Nanobody replacements against a helical face of FliT

The nanobody covered a helical surface of the flagellar protein FliT from Natronospira, where glutamates lie among leucines and alanines. All structures and binding outcomes here were computed, and none has been checked by experiment.

Target sequence: MAAVFEQEWLERLPLPRRALLERVAELQTEIAEAAAGGDWVRTSELERQRAGKLHQLYRNLDSLSGEEGEALAEVTRRLIEEDRALVDRVARERDRLGVELGSLRRGQRAVDAYTRHAEG

Starting nanobody: QVQLQESGGGLVQPGGSLRLSCAASGFTFSSVNTRWYRQAPGEEREFVAFISWSGDTINYADSVKGRFTISRDNGKNTLYLQMNSLKPEDTAVYFCVARLRLLTLSWGQGTQVTVSS

In silico complex, binder last:
């Protein structure tokens, strides 16, 4: 049932939009994988790529037929539902990392300030 | 009928090597991205490695980088994982994973890898 539904909606979309949807779905999985591994540099880069692909996906909506627009809206709804879970997980891991990075950055700023004064 | 069938697991000593295979059938293997995941007892499934449908993009979890190599042979519809320098913490059920649907991953049944003295 779900497999038939998903295939049906995808086949209504022009090939370039299908390719973008596939890339977004893959990026969402890659983001979850990178975040679970604590690779926050990669997570941030993947999020930027996902944002760019989403922007491309929703350009020029007036070029879509009524059926194509309905297909995009339905797939978008499902992507948003999946994205909420991803965003929550990434935010929790970032809060934990942010505390660690904040402590590290405070120490580095003190070293940098001391070094500048010592040069004088 | 879609099938992902892992093989090549077993018992191996620390420092040893194993090569896992995943035979794919019932879909166009060369058009889908694939992964290996693993799950140790009492733990969540953990990402191990990714390879794109063309083989152009490959990524590894930090815990296996430099020791494991993911590869694919689209002519044989087969995904591989070469595991070298195995450690006890690599003990897990290893799953072949393919993106057959836009929003969901499809999983094999898994093959057991046990690394112990």
């Amino acid at each position: 049932m779900a497999a038939v539904f998903e295939q049906e909606w995808l086949e209504r979309l022009p090939l370039p939009r299908r390719a973008l949807l596939e890339r977004v779905a893959e990026l969402q999985t890659e983001i979850a994988e990178a975040a679970a591994g604590g690779d926050w540099v990669r997570t941030s880069e993947l999020e930027r790529q996902r944002a760019g692909k989403l922007h491309q996906l929703y350009r020029n909506l007036d070029s879509l037929s009524g059926e194509e627009g309905e297909a995009l809206a339905e797939v978008t709804r499902r992507l948003i539902e999946e994205d909420r879970a991803l965003v929550d997980r990434v935010a929790r891991e970032r809060d934990r990392l942010g505390v660690e990075l904040g402590s590290l950055r405070r120490g580095q700023r003190a070293v940098d300030a001391y070094t500048r004064h010592a040069e004088g | 009928q879609v099938q992902l069938q892992e093989s090549g697991g077993g018992l191996v000593q620390p420092g040893g090597s194993l090569r896992l295979s995943c035979a794919a059938s019932g879909f166009t293997f060369s058009s889908v991205n694939t992964r290996w995941y693993r799950q140790a007892p009492g733990e969540e499934r953990e990402f191990v490695a990714f390879i794109s449908w063309s083989g152009d993009t490959i990524n590894y979890a930090d815990s296996v980088k430099g020791r494991f190599t993911i590869s694919r042979d689209n002519g044989k519809n087969t995904l591989y994982l070469q595991m070298n320098s195995l450690k006890p913490e690599d003990t897990a059920v290893y799953f072949c994973v393919a993106r057959l649907r836009l929003l969901t991953l499809s999983w094999g049944q898994g093959t057991q890898v046990t690394v112990s003295s």

Numbering runs sequentially along each chain, not by an antibody scheme. Target residues are marked FliT, and the rest are the nanobody's. At the start, CDR1, CDR2 and the framework met the stretch from FliT Glu26 to Glu33, while CDR3 reached from there to the target's N-terminal helix. Each mutant was built on and compared with the baseline, the best design up to that point.

1. Asn33→Ser + Arg101→Ser. Asn33 in CDR1 had hydrogen-bonded to FliT Glu26, and Arg101 in CDR3 to the backbone of FliT Ala3. With these replacements, predicted binding weakened sharply. No reliable pose emerged, perhaps because serine was too short to maintain one or both bonds.

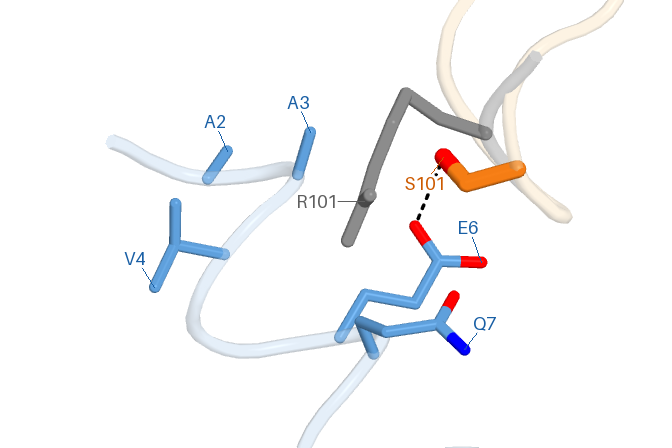
Arg101→Ser near FliT Ala3, Glu6 and Gln7, with the old side chain gray, the new one orange and target residues blue. Here and below, any dashes link polar atoms that lie close in one sampled model; the discussion ignores those that don't recur across predictions.

2. Phe50→Tyr + Arg99→Lys. Phe50 in CDR2 had rested against FliT Glu26. Arg99 in CDR3 had formed a salt bridge with that glutamate and hydrogen bonds to FliT Thr29 and the FliT Ala25 backbone. The mutant was predicted to be a far looser binder than the baseline and could not be placed with confidence. Lysine keeps the charge but lacks arginine's branched array of donors, which may have mattered.

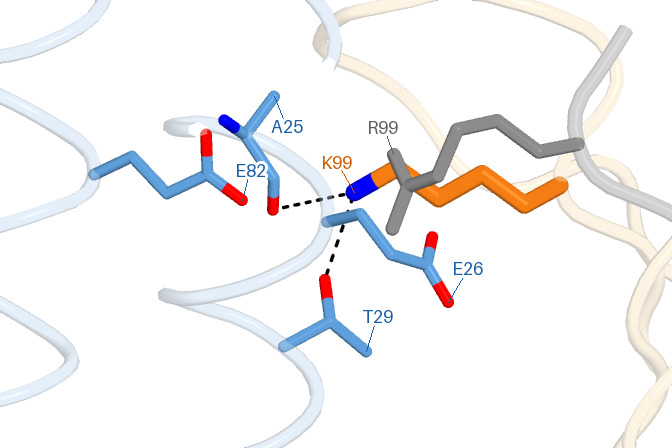
Arg99→Lys beside FliT Ala25, Glu26 and Thr29.

3. Asn59→Ser + Leu103→Gln. Asn59 in CDR2 had only grazed FliT Glu30 and Arg42. Leu103 in CDR3 had lain against FliT Arg78 and Leu79, its backbone bonded to FliT Glu6. Following these replacements, the nanobody was expected to bind much less tightly. Its position was uncertain; a neutral amide may have been a poor substitute for leucine's nonpolar packing.

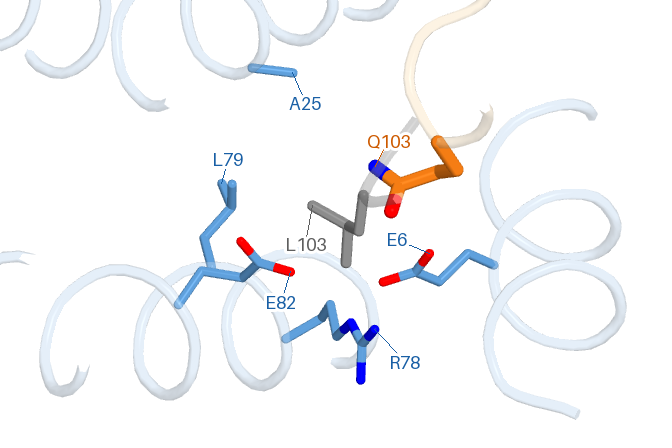
Leu103→Gln among FliT Glu6, Arg78, Leu79 and Glu82.

4. Asn33→Lys + Phe50→Val + Asn59→Gly. Asn33 and Phe50 had both contacted FliT Glu26, while Asn59 sat at the margin. In the modelled complex, this combination enhanced affinity, and it became the baseline. Lys33 formed salt bridges with FliT Glu26 and Glu30, Val50 brushed FliT Glu33, and Gly59 had no lasting contact. Framework Asp62 and Lys65 gained hydrogen bonds to the backbone of FliT Ala36 and Gly37, respectively, although Arg35, Tyr37 and Leu102 lost some packing. A cation between glutamates plausibly helped, but the smaller CDR2 residues may also have let the framework settle closer.

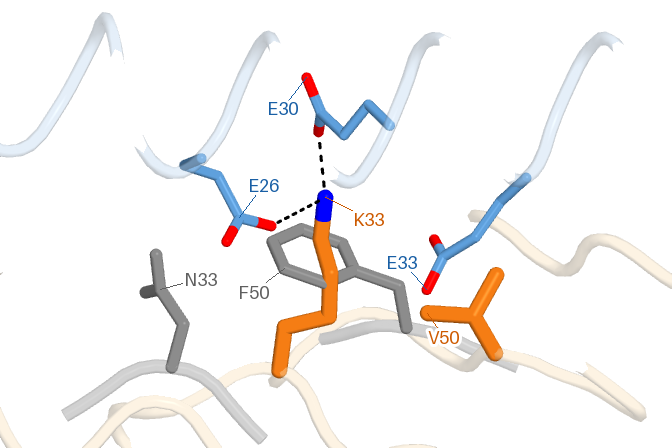
Asn33→Lys + Phe50→Val facing FliT Glu26, Glu30 and Glu33.

5. Arg35→Tyr + Arg99→Lys + Leu105→His. Arg35 in CDR1 had bridged FliT Glu26 and Glu33, Arg99 had held FliT Ala25, Glu26 and Thr29, and Leu105 in CDR3 had skimmed that threonine. The computed change in binding was a large decrease. No dependable pose was found, and tyrosine's inability to form Arg35's salt bridges was one likely cause.

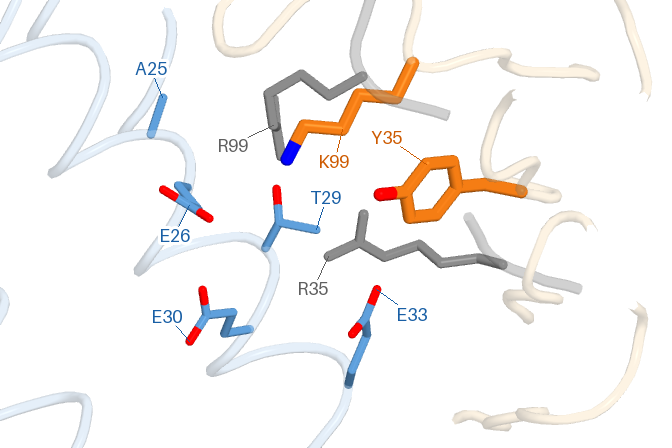
Arg99→Lys + Arg35→Tyr along FliT Glu26, Thr29 and Glu33.

6. Lys33→Asn + Arg101→Gly. Lys33 had paired with FliT Glu26 and Glu30, and Arg101 had leaned on FliT Ala3 and bonded to its backbone. With this pair, predicted binding fell steeply, and the pose was unresolved. Asparagine had served in the starting design, so the reversion may have cost more beside the trimmed CDR2, or glycine may have loosened CDR3.

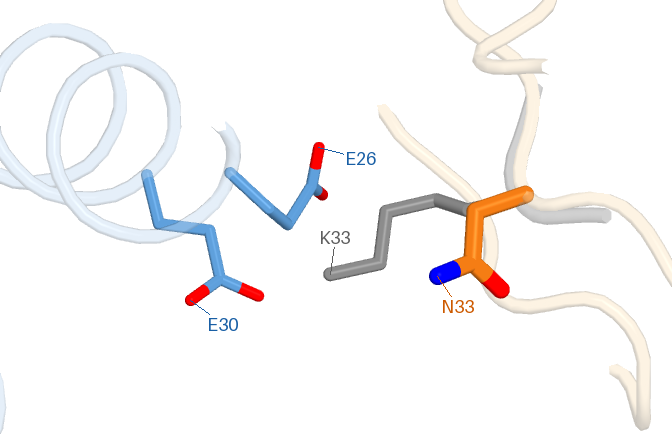
Lys33→Asn, overlaid on the baseline pose, near FliT Glu26 and Glu30.

7. Lys33→Arg + Arg99→Gln + Leu103→Ser. Lys33 and Arg99 had shared FliT Glu26, and Leu103 in this baseline had rested on FliT Glu6 and Leu10. The result was modelled as a much looser binder, with no trustworthy placement. Position 33 stayed positive, so suspicion fell more on the lost charge at 99 and the lost bulk at 103.

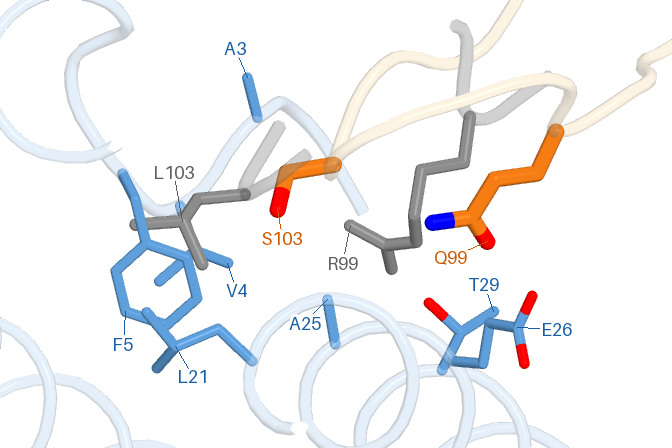
Leu103→Ser + Arg99→Gln with FliT Ala3, Leu21, Ala25 and Glu26.

8. Leu102→Ile + Leu105→Thr. Leu102 in CDR3 had nestled against FliT Leu10, Arg18 and Glu22, while Leu105 had hardly reached FliT Thr29. After these replacements, the nanobody was predicted to bind far less tightly. Ile102 kept those partners and added FliT Leu21, and Thr105 made no persistent contact. Arg35 and Val50 gained packing, but framework Tyr37 lost its hydrogen bond to FliT Glu33. These modest shifts did not readily explain so large a drop.

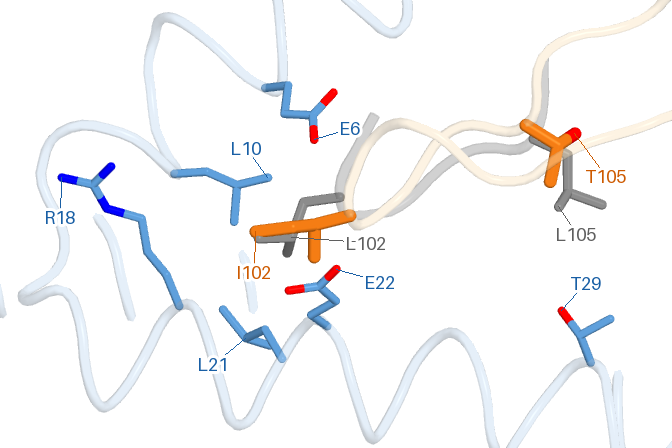
Leu102→Ile + Leu105→Thr against FliT Leu10, Arg18, Leu21, Glu22 and Thr29.

9. Lys33→Arg + Arg35→Lys + Thr104→Ser. The CDR1 pair had spanned FliT Glu26, Glu30 and Glu33, and Thr104 in CDR3 had lightly touched FliT Glu6. For the computed complex, this was a strongly affinity-reducing change. No convincing pose remained despite the unchanged net charge, suggesting that the reach and shape of each cation mattered.

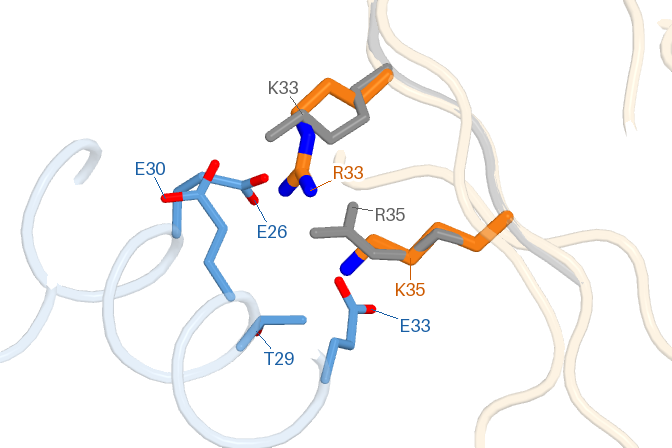
Arg35→Lys + Lys33→Arg, laid onto the baseline pose, beside FliT Glu26, Glu30 and Glu33.

10. Lys33→Leu + Arg35→Asn + Arg99→Tyr. Each old side chain had formed a salt bridge with FliT Glu26. The predicted effect on binding was a steep decrease. The nanobody had no well-defined position, probably because the glutamate cluster had been stripped of its countercharges.

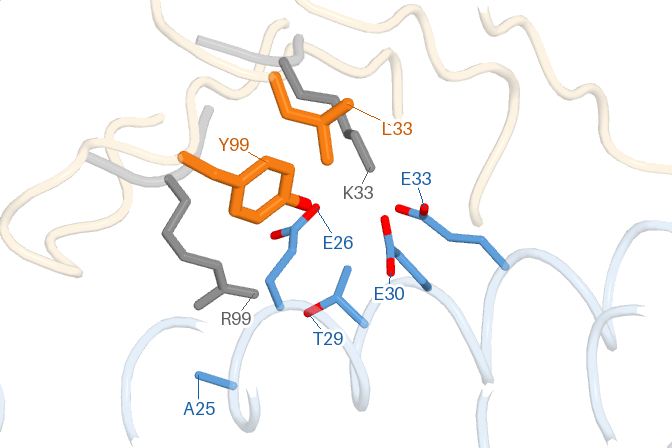
Arg99→Tyr + Lys33→Leu, superposed on the baseline pose, near FliT Glu26, Thr29 and Glu30.

11. Lys33→Asn + Arg35→Lys + Val50→Tyr. Lys33 and Arg35 had engaged the glutamate cluster, with Val50 just reaching FliT Glu33. With this set, modelled binding weakened greatly, leaving no reliable contacts to read. A thinner salt-bridge network seemed a likely cause, though the tyrosine's part could not be separated.

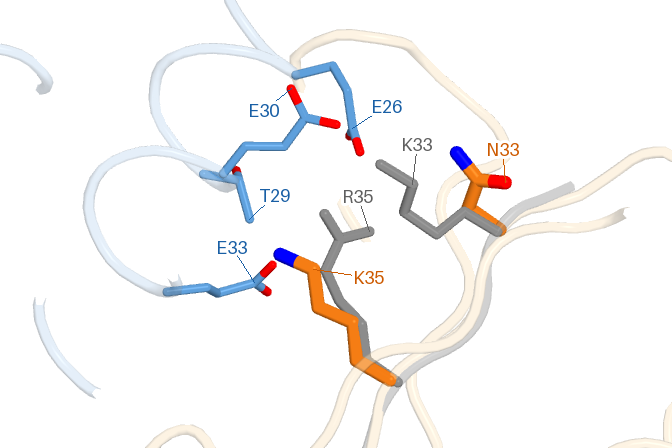
Arg35→Lys + Lys33→Asn, placed on the baseline pose, facing FliT Glu26, Glu30 and Glu33.

12. Arg99→Asn + Thr104→His. Arg99 had tied together FliT Ala25, Glu26 and Thr29, whereas Thr104 had scarcely met FliT Glu6. This mutant was a far looser binder than the baseline in the prediction. Asn99 only grazed FliT Glu26, and His104 only grazed FliT Ala3. Val50 and Leu103 gained packing, while Tyr37 lost its hydrogen bond. Short, neutral asparagine apparently could not stand in for arginine.

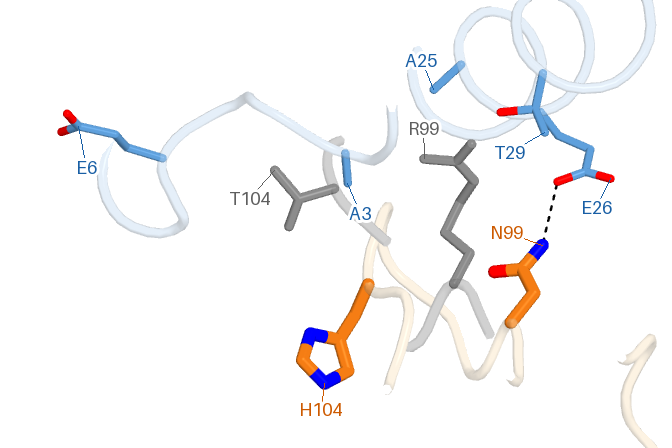
Arg99→Asn + Thr104→His near FliT Ala3, Glu6, Ala25, Glu26 and Thr29.

13. Val50→Trp + Arg99→His + Arg101→Ser. Val50 had sat at the edge of FliT Glu33, and the arginines had bonded to the backbone at FliT Ala25 and Ala3, respectively. Following these replacements, much weaker binding was expected. No pose was credible; losing both positive charges, including a partner of FliT Glu26, could account for that, and tryptophan may have added crowding.

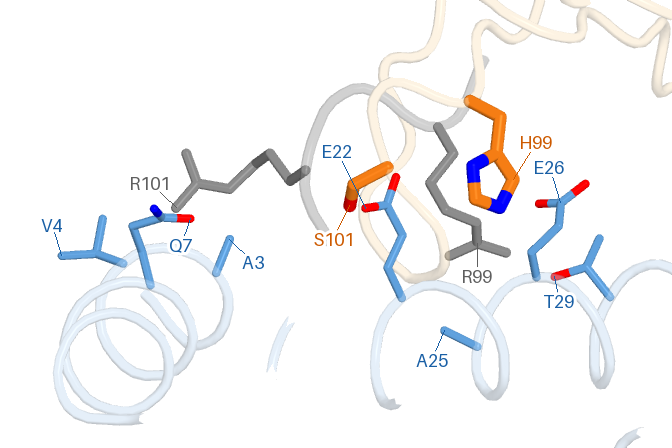
Arg99→His + Arg101→Ser, overlaid on the baseline pose, with FliT Ala3, Ala25 and Glu26.

14. Lys33→Glu + Arg101→Gln. Lys33 had bridged FliT Glu26 and Glu30, and Arg101 had contacted FliT Ala3. In the model, the pair reduced affinity severely and left the docking uncertain. A carboxylate at 33 would probably be repelled by the glutamates that lysine had attracted.

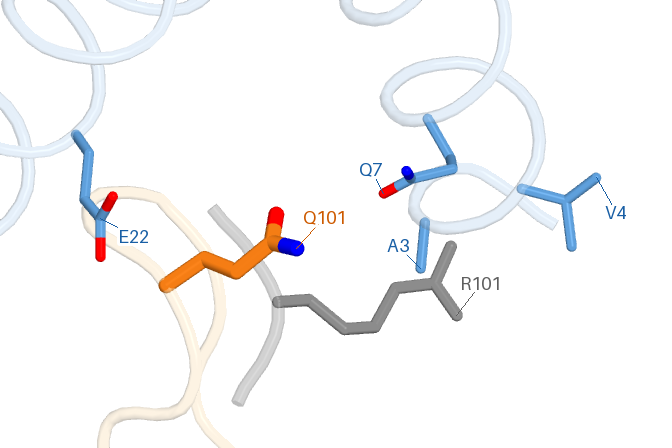
Arg101→Gln, laid onto the baseline pose, near FliT Ala3, Val4, Gln7 and Glu22.

15. Leu103→Arg + Thr104→Met. Leu103 had lain on FliT Glu6 and Leu10, and Thr104 had brushed that glutamate. The computed change in binding was an increase, and this mutant became the baseline. Arg103 formed salt bridges with FliT Glu6 and Glu82, ran along FliT Leu10, Leu21 and Ala25, and hydrogen-bonded to the FliT Leu21 backbone. Met104 settled against FliT Ala3. Elsewhere, Leu102 lost its packing with FliT Arg18, and Asp62 met FliT Leu97 while nearing the like charge of FliT Glu100. Arginine's aliphatic stem and charged tip seemed to suit this mixed site, although methionine may have shared the credit.

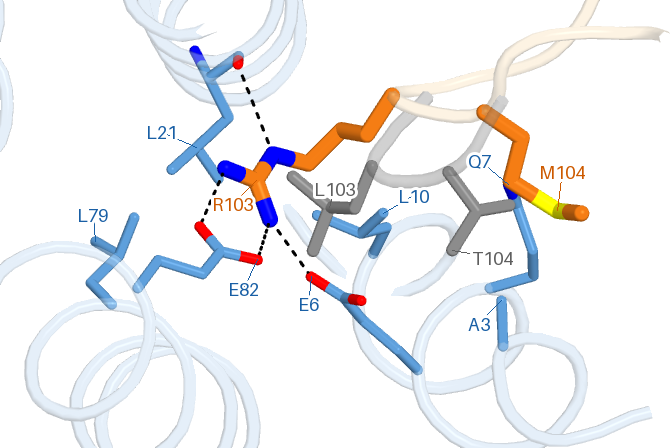
Leu103→Arg + Thr104→Met among FliT Ala3, Glu6, Leu10, Leu21 and Glu82.

16. Lys33→Asp + Arg35→Gln + Leu102→Ser. The CDR1 cations had paired with FliT Glu26, Glu30 and Glu33, and Leu102 had covered FliT Leu10 and Glu22. With these replacements, predicted binding dropped heavily. There was no secure pose, as might follow from setting an acid against acids while removing nonpolar packing.

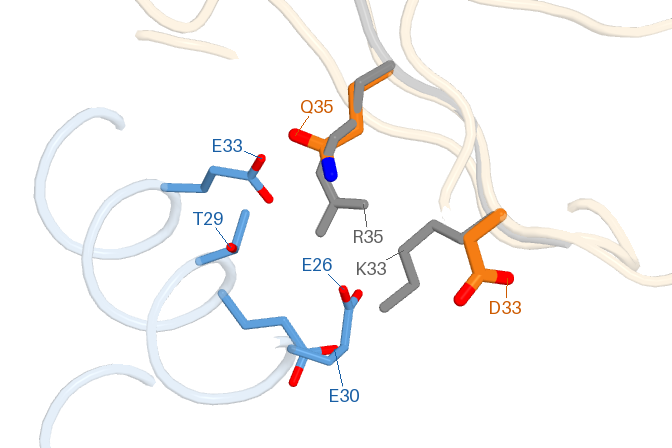
Arg35→Gln + Lys33→Asp, superposed on the baseline pose, beside FliT Glu26, Glu30 and Glu33.

17. Arg101→Trp + Leu102→Met. Arg101 by now had only a glancing contact with FliT Gln7, while Leu102 had rested on FliT Leu10 and Glu22. The mutant was predicted to be a much looser binder and could not be positioned reliably. The old contacts offered little explanation, though the loop's charge or shape may have been involved.

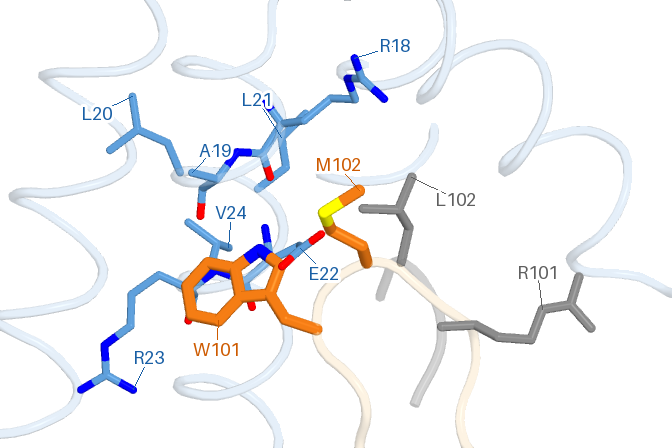
Leu102→Met + Arg101→Trp, placed on the baseline pose, near FliT Arg18, Leu21 and Glu22.

The best design was mutant 15, carrying Asn33→Lys + Phe50→Val + Asn59→Gly + Leu103→Arg + Thr104→Met. Its interface was confidently modelled, and its predicted binding was far better than the starting nanobody's.

Final nanobody: QVQLQESGGGLVQPGGSLRLSCAASGFTFSSVKTRWYRQAPGEEREFVAVISWSGDTIGYADSVKGRFTISRDNGKNTLYLQMNSLKPEDTAVYFCVARLRLRMLSWGQGTQVTVSS

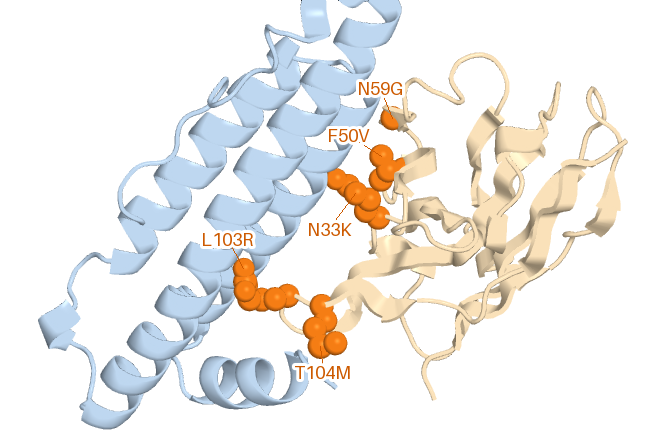
The final complex, with FliT pale blue, the nanobody pale orange and side chains that differ from the start as orange spheres.

Overall, the predictions favored long, positive side chains placed against FliT's glutamates: Lys33, Arg35 and Arg99 at FliT Glu26, Glu30 and Glu33, and Arg103 between FliT Glu6 and Glu82. Leu102 and Met104 supplied nonpolar packing. In the framework, aromatic Tyr37 and Phe47 met FliT Glu33, while Asp62 and Lys65 reached FliT Ala36 and Gly37 in the favored designs with small residues at 50 and 59.

No replacement was tested alone, so each preference remains an inference. On that footing, the predictions favored keeping arginine at 35, 99 and even the lightly engaged 101, along with leucine at 102. They argued against acids at 33, neutral polar residues at 103, and any assumption that lysine and arginine are interchangeable on this surface.